# Side-chain replacements in a minibinder against a MaoC family dehydratase

The target was a MaoC family dehydratase from Comamonadaceae.

Target sequence: MIEIDTLRDLRDYVGQSAGPTEWINVDRELIEGFGRATHDLNWYHFDHERAARELPGGKVIAHGLLLLALIPGLTPQLMRVRKHHSVLNYGFDRVRFTSVVPIDSRVRLLMKVKAARETSKGTLIERECIFELEGSERPALVCDWLALMLA

Starting binder sequence: SAFGKFAKKLNKKERKALIKALRAQIKGLEAQIDKLDKQIIALREKAIDTDSDKDEEKYFAKIDAKFEIIFNLMDIKFAKQDQIQMAK

All structures and effects on binding were predicted by computation rather than measured.

## Round 1: E45R, F67L and I84M

With the binder replacements E45R, F67L and I84M, the design ranked worse, and the starting sequence remained the working design. No reliable bound arrangement emerged. Originally, E45 on helix 2 formed a salt bridge with target R117, while on helix 3, F67 lay against target D93 and R94, and I84 against target E137. An arginine facing R117 may have turned attraction into repulsion, but it was not tested alone.

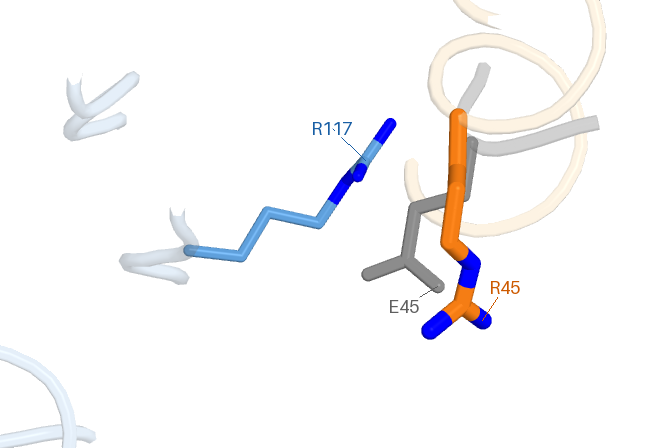
E45R near target R117, with the old side chain in gray, the new one in orange and target residues in blue. Only one of the repeated predictions is pictured each time, with dashes for its possible hydrogen bonds; the text goes by what most predictions agree on, which may be fewer bonds.

## Round 2: R44K and F71Y

Together, R44K and F71Y were predicted to stabilize the complex, and both were carried forward. On helix 2, K44 preserved the arginine's salt bridges to target D93 and E126 but no longer touched target L146. On helix 3, Y71 stayed against target R94 and left R96, which paired with binder D75. That new charge pairing may have outweighed the losses, including a hydrogen bond between binder F78 and target R138.

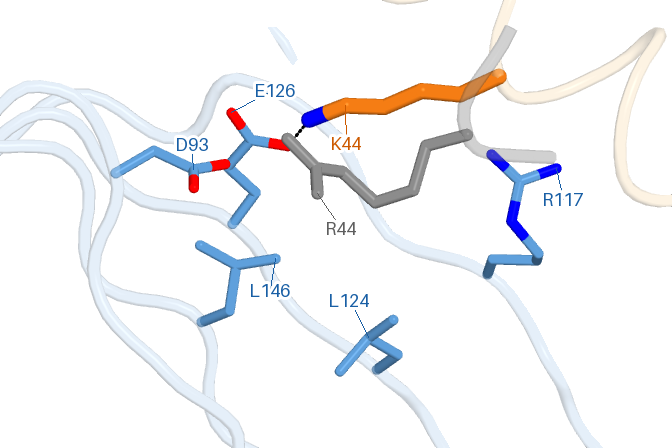
R44K with target D93, R117, L124, E126 and L146.

## Round 3: E45Q, F67E, I70Y and Y71L

The combination of E45Q, F67E, I70Y and Y71L left the ranking essentially unchanged and was not retained. Target R94 gained a salt bridge from E67 and a hydrogen bond from Y70, but lost the ring at binder position 71. Q45 only grazed target R117, and binder M74 came away from target R96. Polar gains and packing losses may have cancelled.

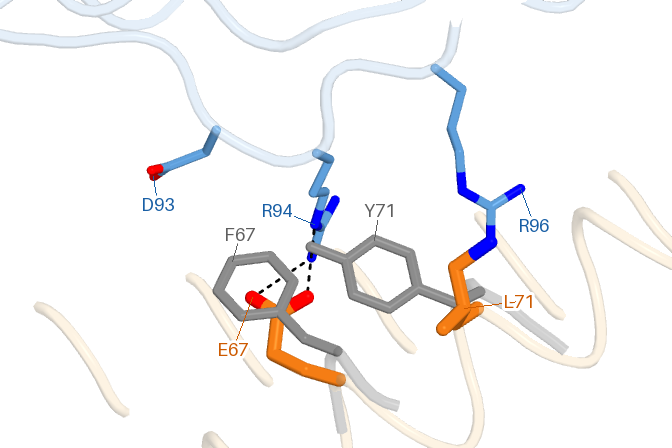
F67E and Y71L beside target D93, R94 and R96.

## Round 4: I33D

I33D, on helix 2, made the modelled interaction neither stronger nor weaker and was not kept. The isoleucine had scarcely reached target R94, whereas the aspartate formed a salt bridge with it. Because binder D37 already paired with that arginine, another carboxylate perhaps had little to add.

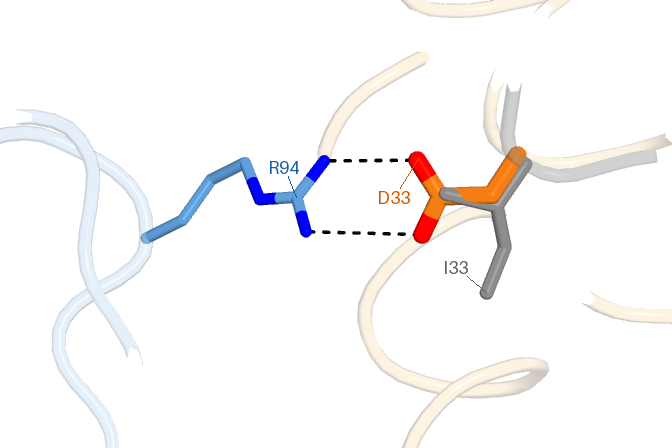
I33D next to target R94.

## Round 5: F78Q

F78Q ranked far worse than the working design and was discarded. The phenylalanine on helix 3 had rested against target T98, R138 and P139, where a strand lies beside a loop. With glutamine, the binder could not be placed with confidence. This single replacement suggested that the site depended on a broad nonpolar face, which a flexible amide could not supply.

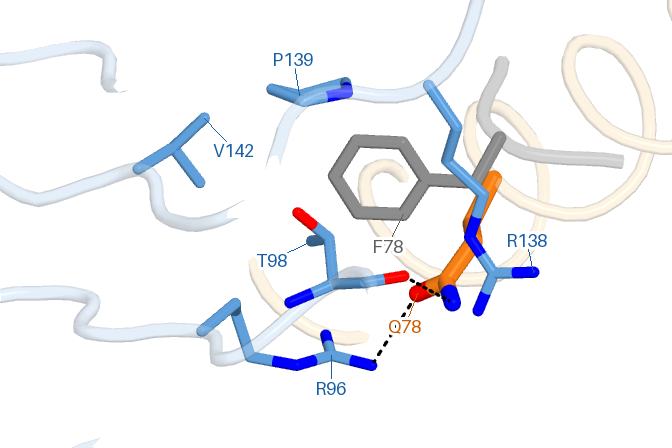
F78Q among target R96, T98, R138, P139 and V142.

## Round 6: E45K, I48K and Q85D

After E45K, I48K and Q85D, the modelled interaction became weaker, and the set was dropped. K45 lost the glutamate's contact with target R117, and K48 brought a positive charge close to that arginine, a plausible source of repulsion. On helix 3, D85 hydrogen-bonded to target S136 and the E137 backbone, but gave up the glutamine's bond to the target G135 backbone.

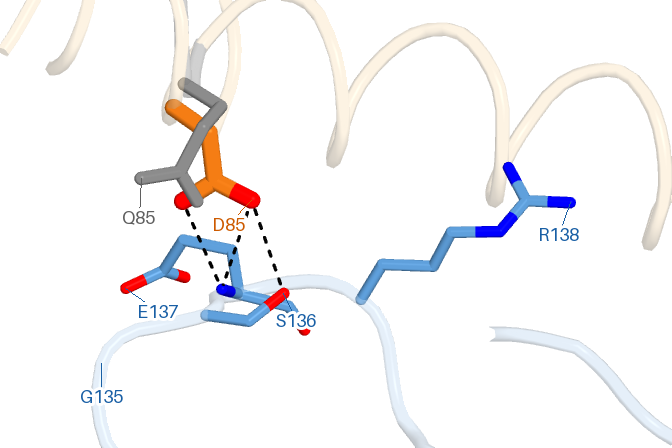
Q85D alongside target G135, S136, E137 and R138.

## Round 7: R23Y, I41Q, Y71F and Q85E

Introducing R23Y, I41Q, Y71F and Q85E was predicted to destabilize the complex, so the working design stood. On helix 2, Y23 reduced a salt bridge with target E137 to a hydrogen bond and packing. Q41 traded nonpolar contact with target K114 and A115 for hydrogen bonds to target R117 and E126.

F71 regained target R96, but that arginine's salt bridge with binder D75 disappeared. E85 bonded to the target backbone at E137 but not G135, probably because a carboxylate cannot donate a hydrogen bond as an amide can.

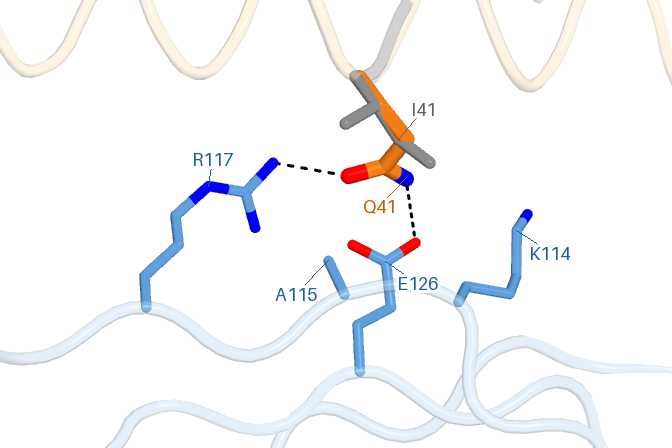
I41Q with target K114, A115, R117 and E126.

## Round 8: D37Y, M74W and K88R

D37Y, M74W and K88R gave a design that ranked far worse, lacked a dependable binding geometry and was set aside. D37 had bridged target R94 and K114, M74 had lain against target R96, and the terminal K88 had paired with target E137. Removing the carboxylate from between basic residues was a likely cost, although the bulky tryptophan could also have interfered.

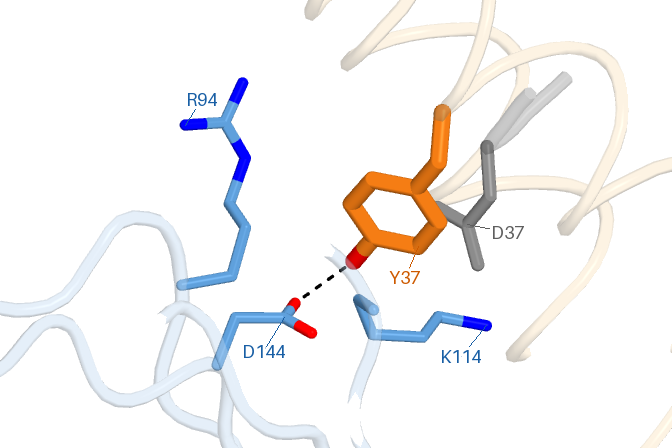
D37Y near target R94, K114 and D144.

## Round 9: N72G, M74Q and Q81L

With N72G, M74Q and Q81L on helix 3, the modelled interaction grew stronger, and all three entered the working design. Q74 hydrogen-bonded to target R96, which methionine had only leaned on. L81 lay against target E137, as the glutamine had, but lost contact with R138 in this model. Position 72 made no persistent target contact before or after. Binder F67, I70 and Y71 also gained packing against target R94 or R96, so the benefit may have been distributed along the helix.

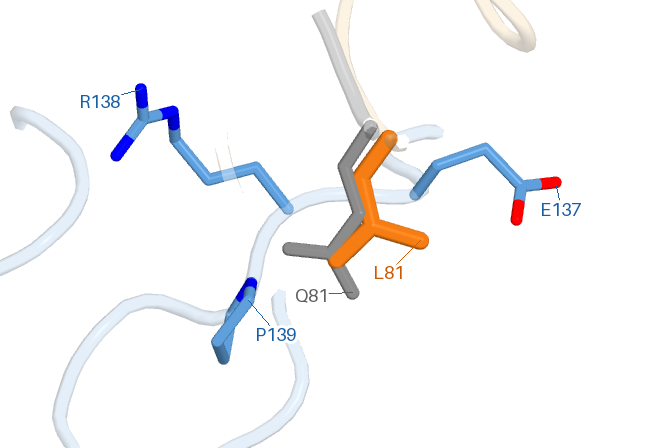
Q81L beside target E137, R138 and P139.

## Round 10: F67N

On its own, F67N was predicted to stabilize the complex and was adopted. The phenylalanine had touched target D93 and R94, whereas the asparagine stayed against R94 and hydrogen-bonded to it. A small amide seemed to suit this charged patch better than a ring. Leucine and glutamate had been tried here only alongside other replacements, which obscured their individual effects.

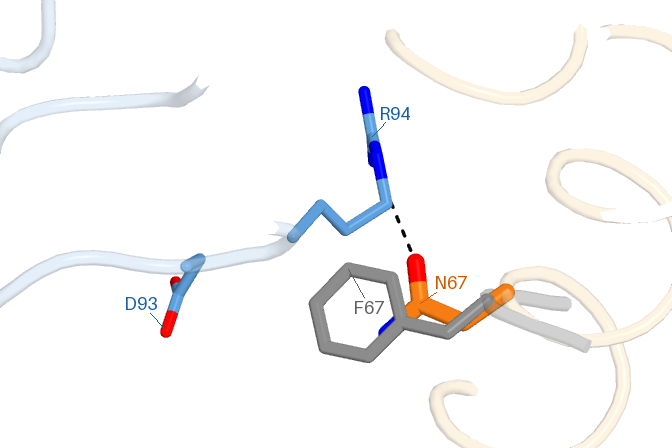
F67N with target D93 and R94.

## Round 11: I70K, Q74F and K88Y

The set I70K, Q74F and K88Y made the modelled interaction much weaker and was rejected. No trustworthy complex was obtained, so any explanation rested on the earlier contacts. K70 put a positive charge where isoleucine had touched target R94, F74 could not reproduce the side-chain hydrogen bond to target R96, and Y88 lacked the charge that had paired with target E137.

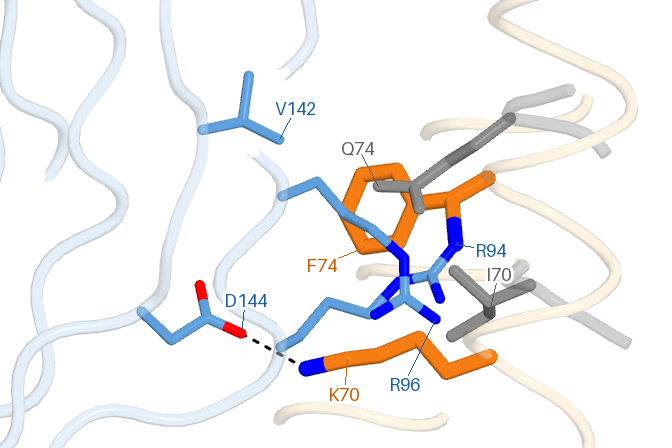
I70K and Q74F near target R94, R96, V142 and D144.

## Round 12: D34E

D34E, on helix 2, ranked about level with the working design and was not taken forward. Both acids formed a salt bridge with target K112, whose flexible side chain presumably accommodated either length. A salt bridge between binder E45 and target R117 also appeared, without evident benefit.

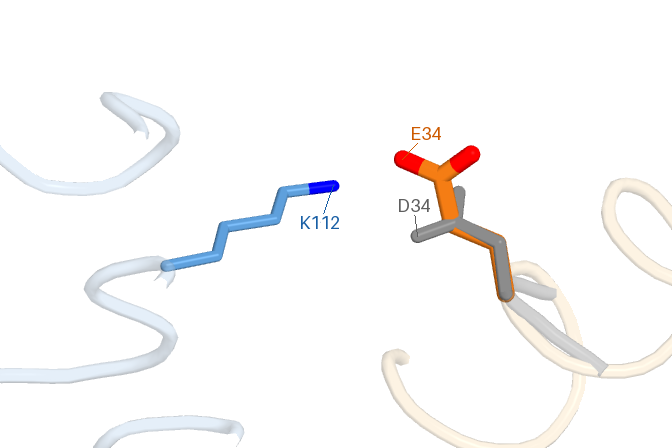
D34E facing target K112.

## Round 13: R23Y, D49M and F78Y

Combined, R23Y, D49M and F78Y were predicted to destabilize the complex, and none was kept. Y23 offered target E137 a hydrogen bond in place of a salt bridge, and M49 abandoned the aspartate's pairing with target R117. Binder Q74 also lost its bond to target R96. Since Y78 preserved the ring contacts with target T98, R138 and P139, the lost polar interactions seemed the likelier cause.

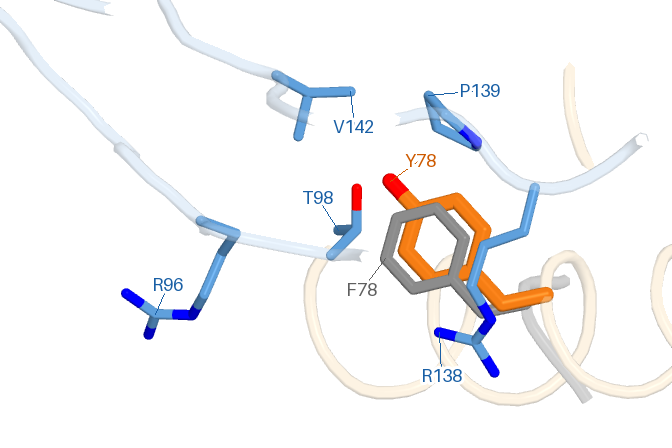
F78Y among target R96, T98, R138, P139 and V142.

## Round 14: I70L and L81I

The pair I70L and L81I ranked far worse and was discarded, with no well-defined placement on the target. In the working design, I70 had touched target R94, and L81 had lain along target E137 and R138. Both replacements preserved size and hydrophobicity while moving a branch point. Shape may therefore have mattered, but the contacts did not explain so large an effect.

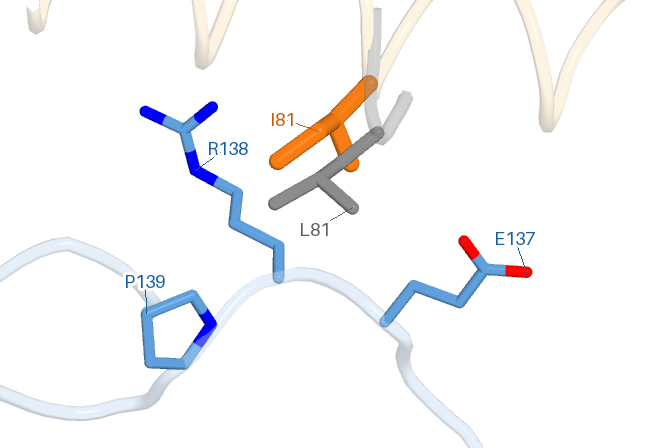
L81I beside target E137, R138 and P139.

## Round 15: D53K

D53K had no appreciable effect on the modelled interaction and was not retained. Neither side chain at this helix 3 position made lasting contact with the target, which probably explained why reversing the charge was tolerated.

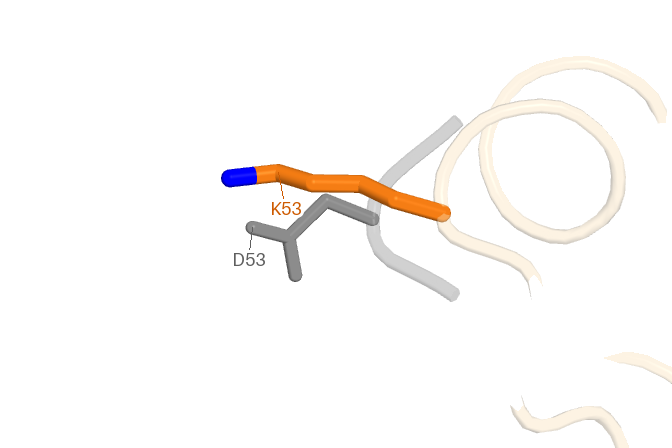
D53K, with no target residue near enough to be drawn.

## Round 16: L18I, A21V, F60K and I70V

With L18I, A21V, F60K and I70V, the design ranked better and became the working design. Positions 18 and 21 on helix 2, and 60 on helix 3, had no sustained target contact in either form. V70 lay against target R94, as isoleucine had. Binder D37 was no longer close to the like-charged target D144, which may have helped, but the contacts did not clearly account for the gain.

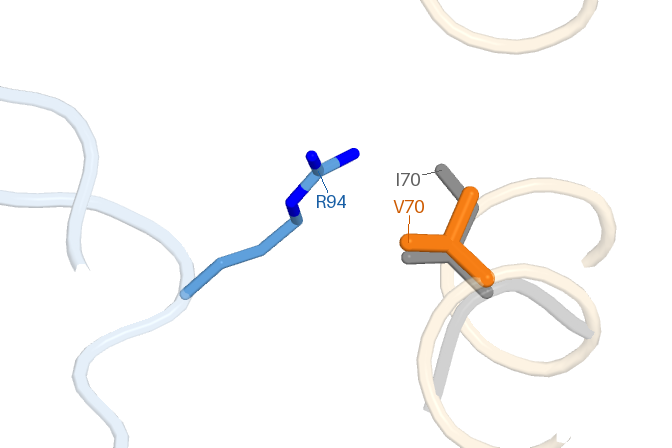
I70V next to target R94.

## Round 17: R23M, L81K and I84L

R23M, L81K and I84L weakened the modelled interaction and were dropped. M23 lost the salt bridge to target E137. K81 touched that glutamate without forming a replacement bridge and left target R138, while L84 maintained the isoleucine's contact with E137. Binder K44 also lost its pairing with target D93. As in rounds 7 and 13, removal of R23 accompanied a decline, though never in isolation.

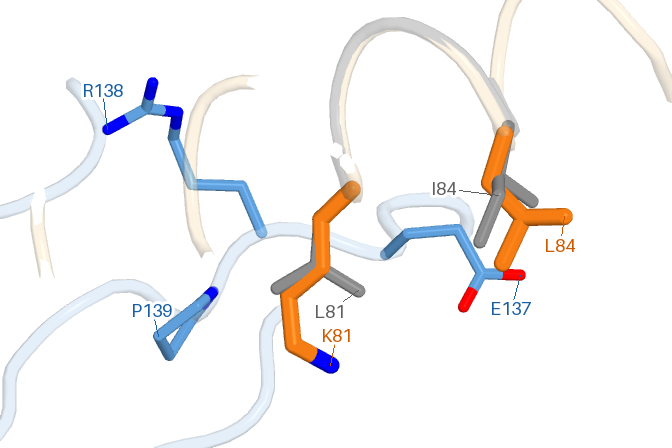
L81K and I84L with target E137, R138 and P139.

## Round 18: I48V, F78W and D82E

Together, I48V, F78W and D82E were predicted to destabilize the complex severely, leaving the working design unchanged. The shorter V48 hardly reached target R117. W78 kept the phenylalanine's contacts and extended to target V142, while E82 lost the salt bridge to target R138, which paired with binder D75 instead. Binder R23, I41 and V70 also lost contacts, suggesting that the larger side chains had shifted the helices.

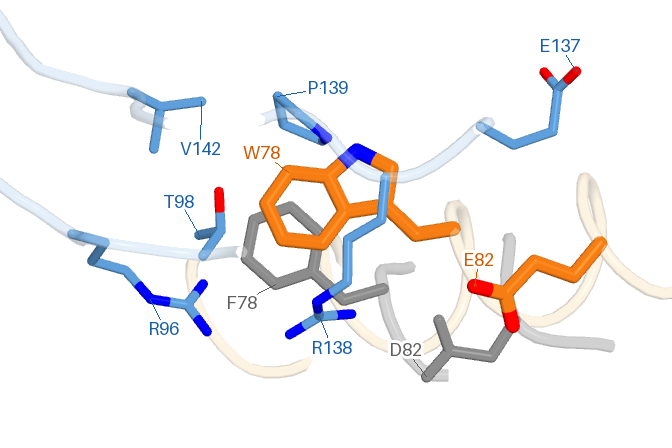
F78W and D82E among target R96, T98, E137, R138, P139 and V142.

## Round 19: D37Q and I40Y

With D37Q and I40Y on helix 2, the design ranked far worse, and neither replacement was kept. Q37 offered target K114 a hydrogen bond but forfeited the salt bridges to K114 and R94. Y40 hydrogen-bonded to target D93 and R94, where isoleucine had made only glancing contact. Neutral bonds apparently could not substitute for the charge at position 37, consistent with round 8, although an adverse effect of Y40 could not be excluded.

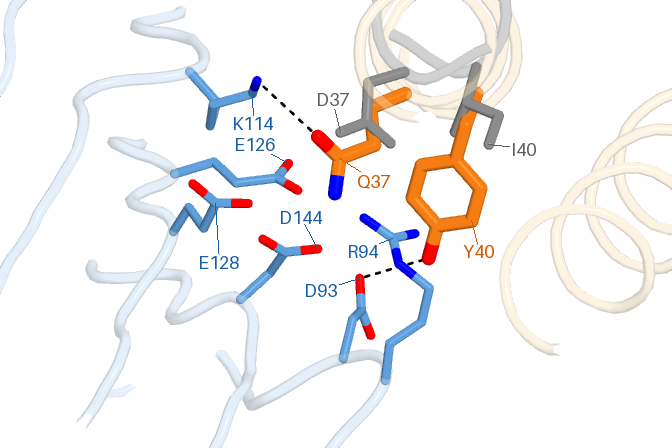
D37Q and I40Y with target D93, R94, K114, E126, E128 and D144.

## Final design and target preferences

The best design came from round 16 and carried L18I, A21V, R44K, F60K, F67N, I70V, F71Y, N72G, M74Q and Q81L. It ranked far better than the starting sequence, and its interface was predicted with confidence.

Final binder sequence: SAFGKFAKKLNKKERKAIIKVLRAQIKGLEAQIDKLDKQIIALKEKAIDTDSDKDEEKYKAKIDAKNEIVYGLQDIKFAKLDQIQMAK

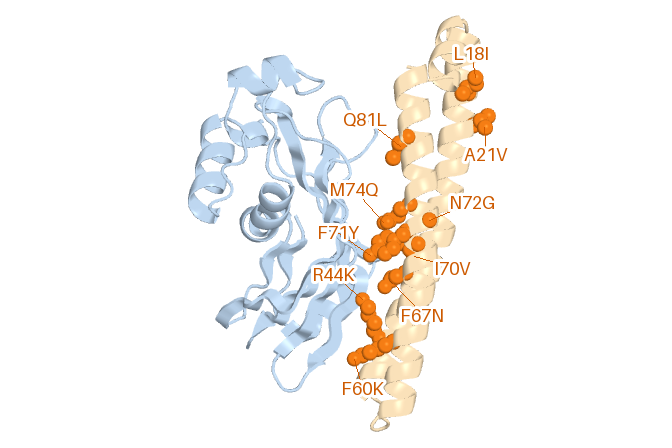
The final complex, with the target in pale blue, the binder in pale orange and side chains that differ from the start as orange spheres.

Along binder helix 2, the predictions favored complementary charges: D37 between target R94 and K114, either acid at position 34 for K112, D49 for R117, K44 for D93 and E126, and R23 for E137. Binder I41 and I48 supplied nonpolar contact.

Along helix 3, they favored the amides N67 and Q74 as hydrogen-bond partners for target R94 and R96, supported by binder V70, Y71 and D75. Phenylalanine at position 78 was preferred against target T98, R138 and P139. The target's G135–P139 loop was also met by the binder's nonpolar L81 and I84, hydrogen-bonding Q85, and charged D82 and K88.

Only the preferences for N67 over phenylalanine and F78 over glutamine rested on single replacements, so the others were less certain. With that caveat, the predictions favored keeping the charges at binder positions 23 and 37 and the leucine at 81, and avoiding a flexible polar residue at 78, bulky aromatics at 74 and positive charges facing target R117.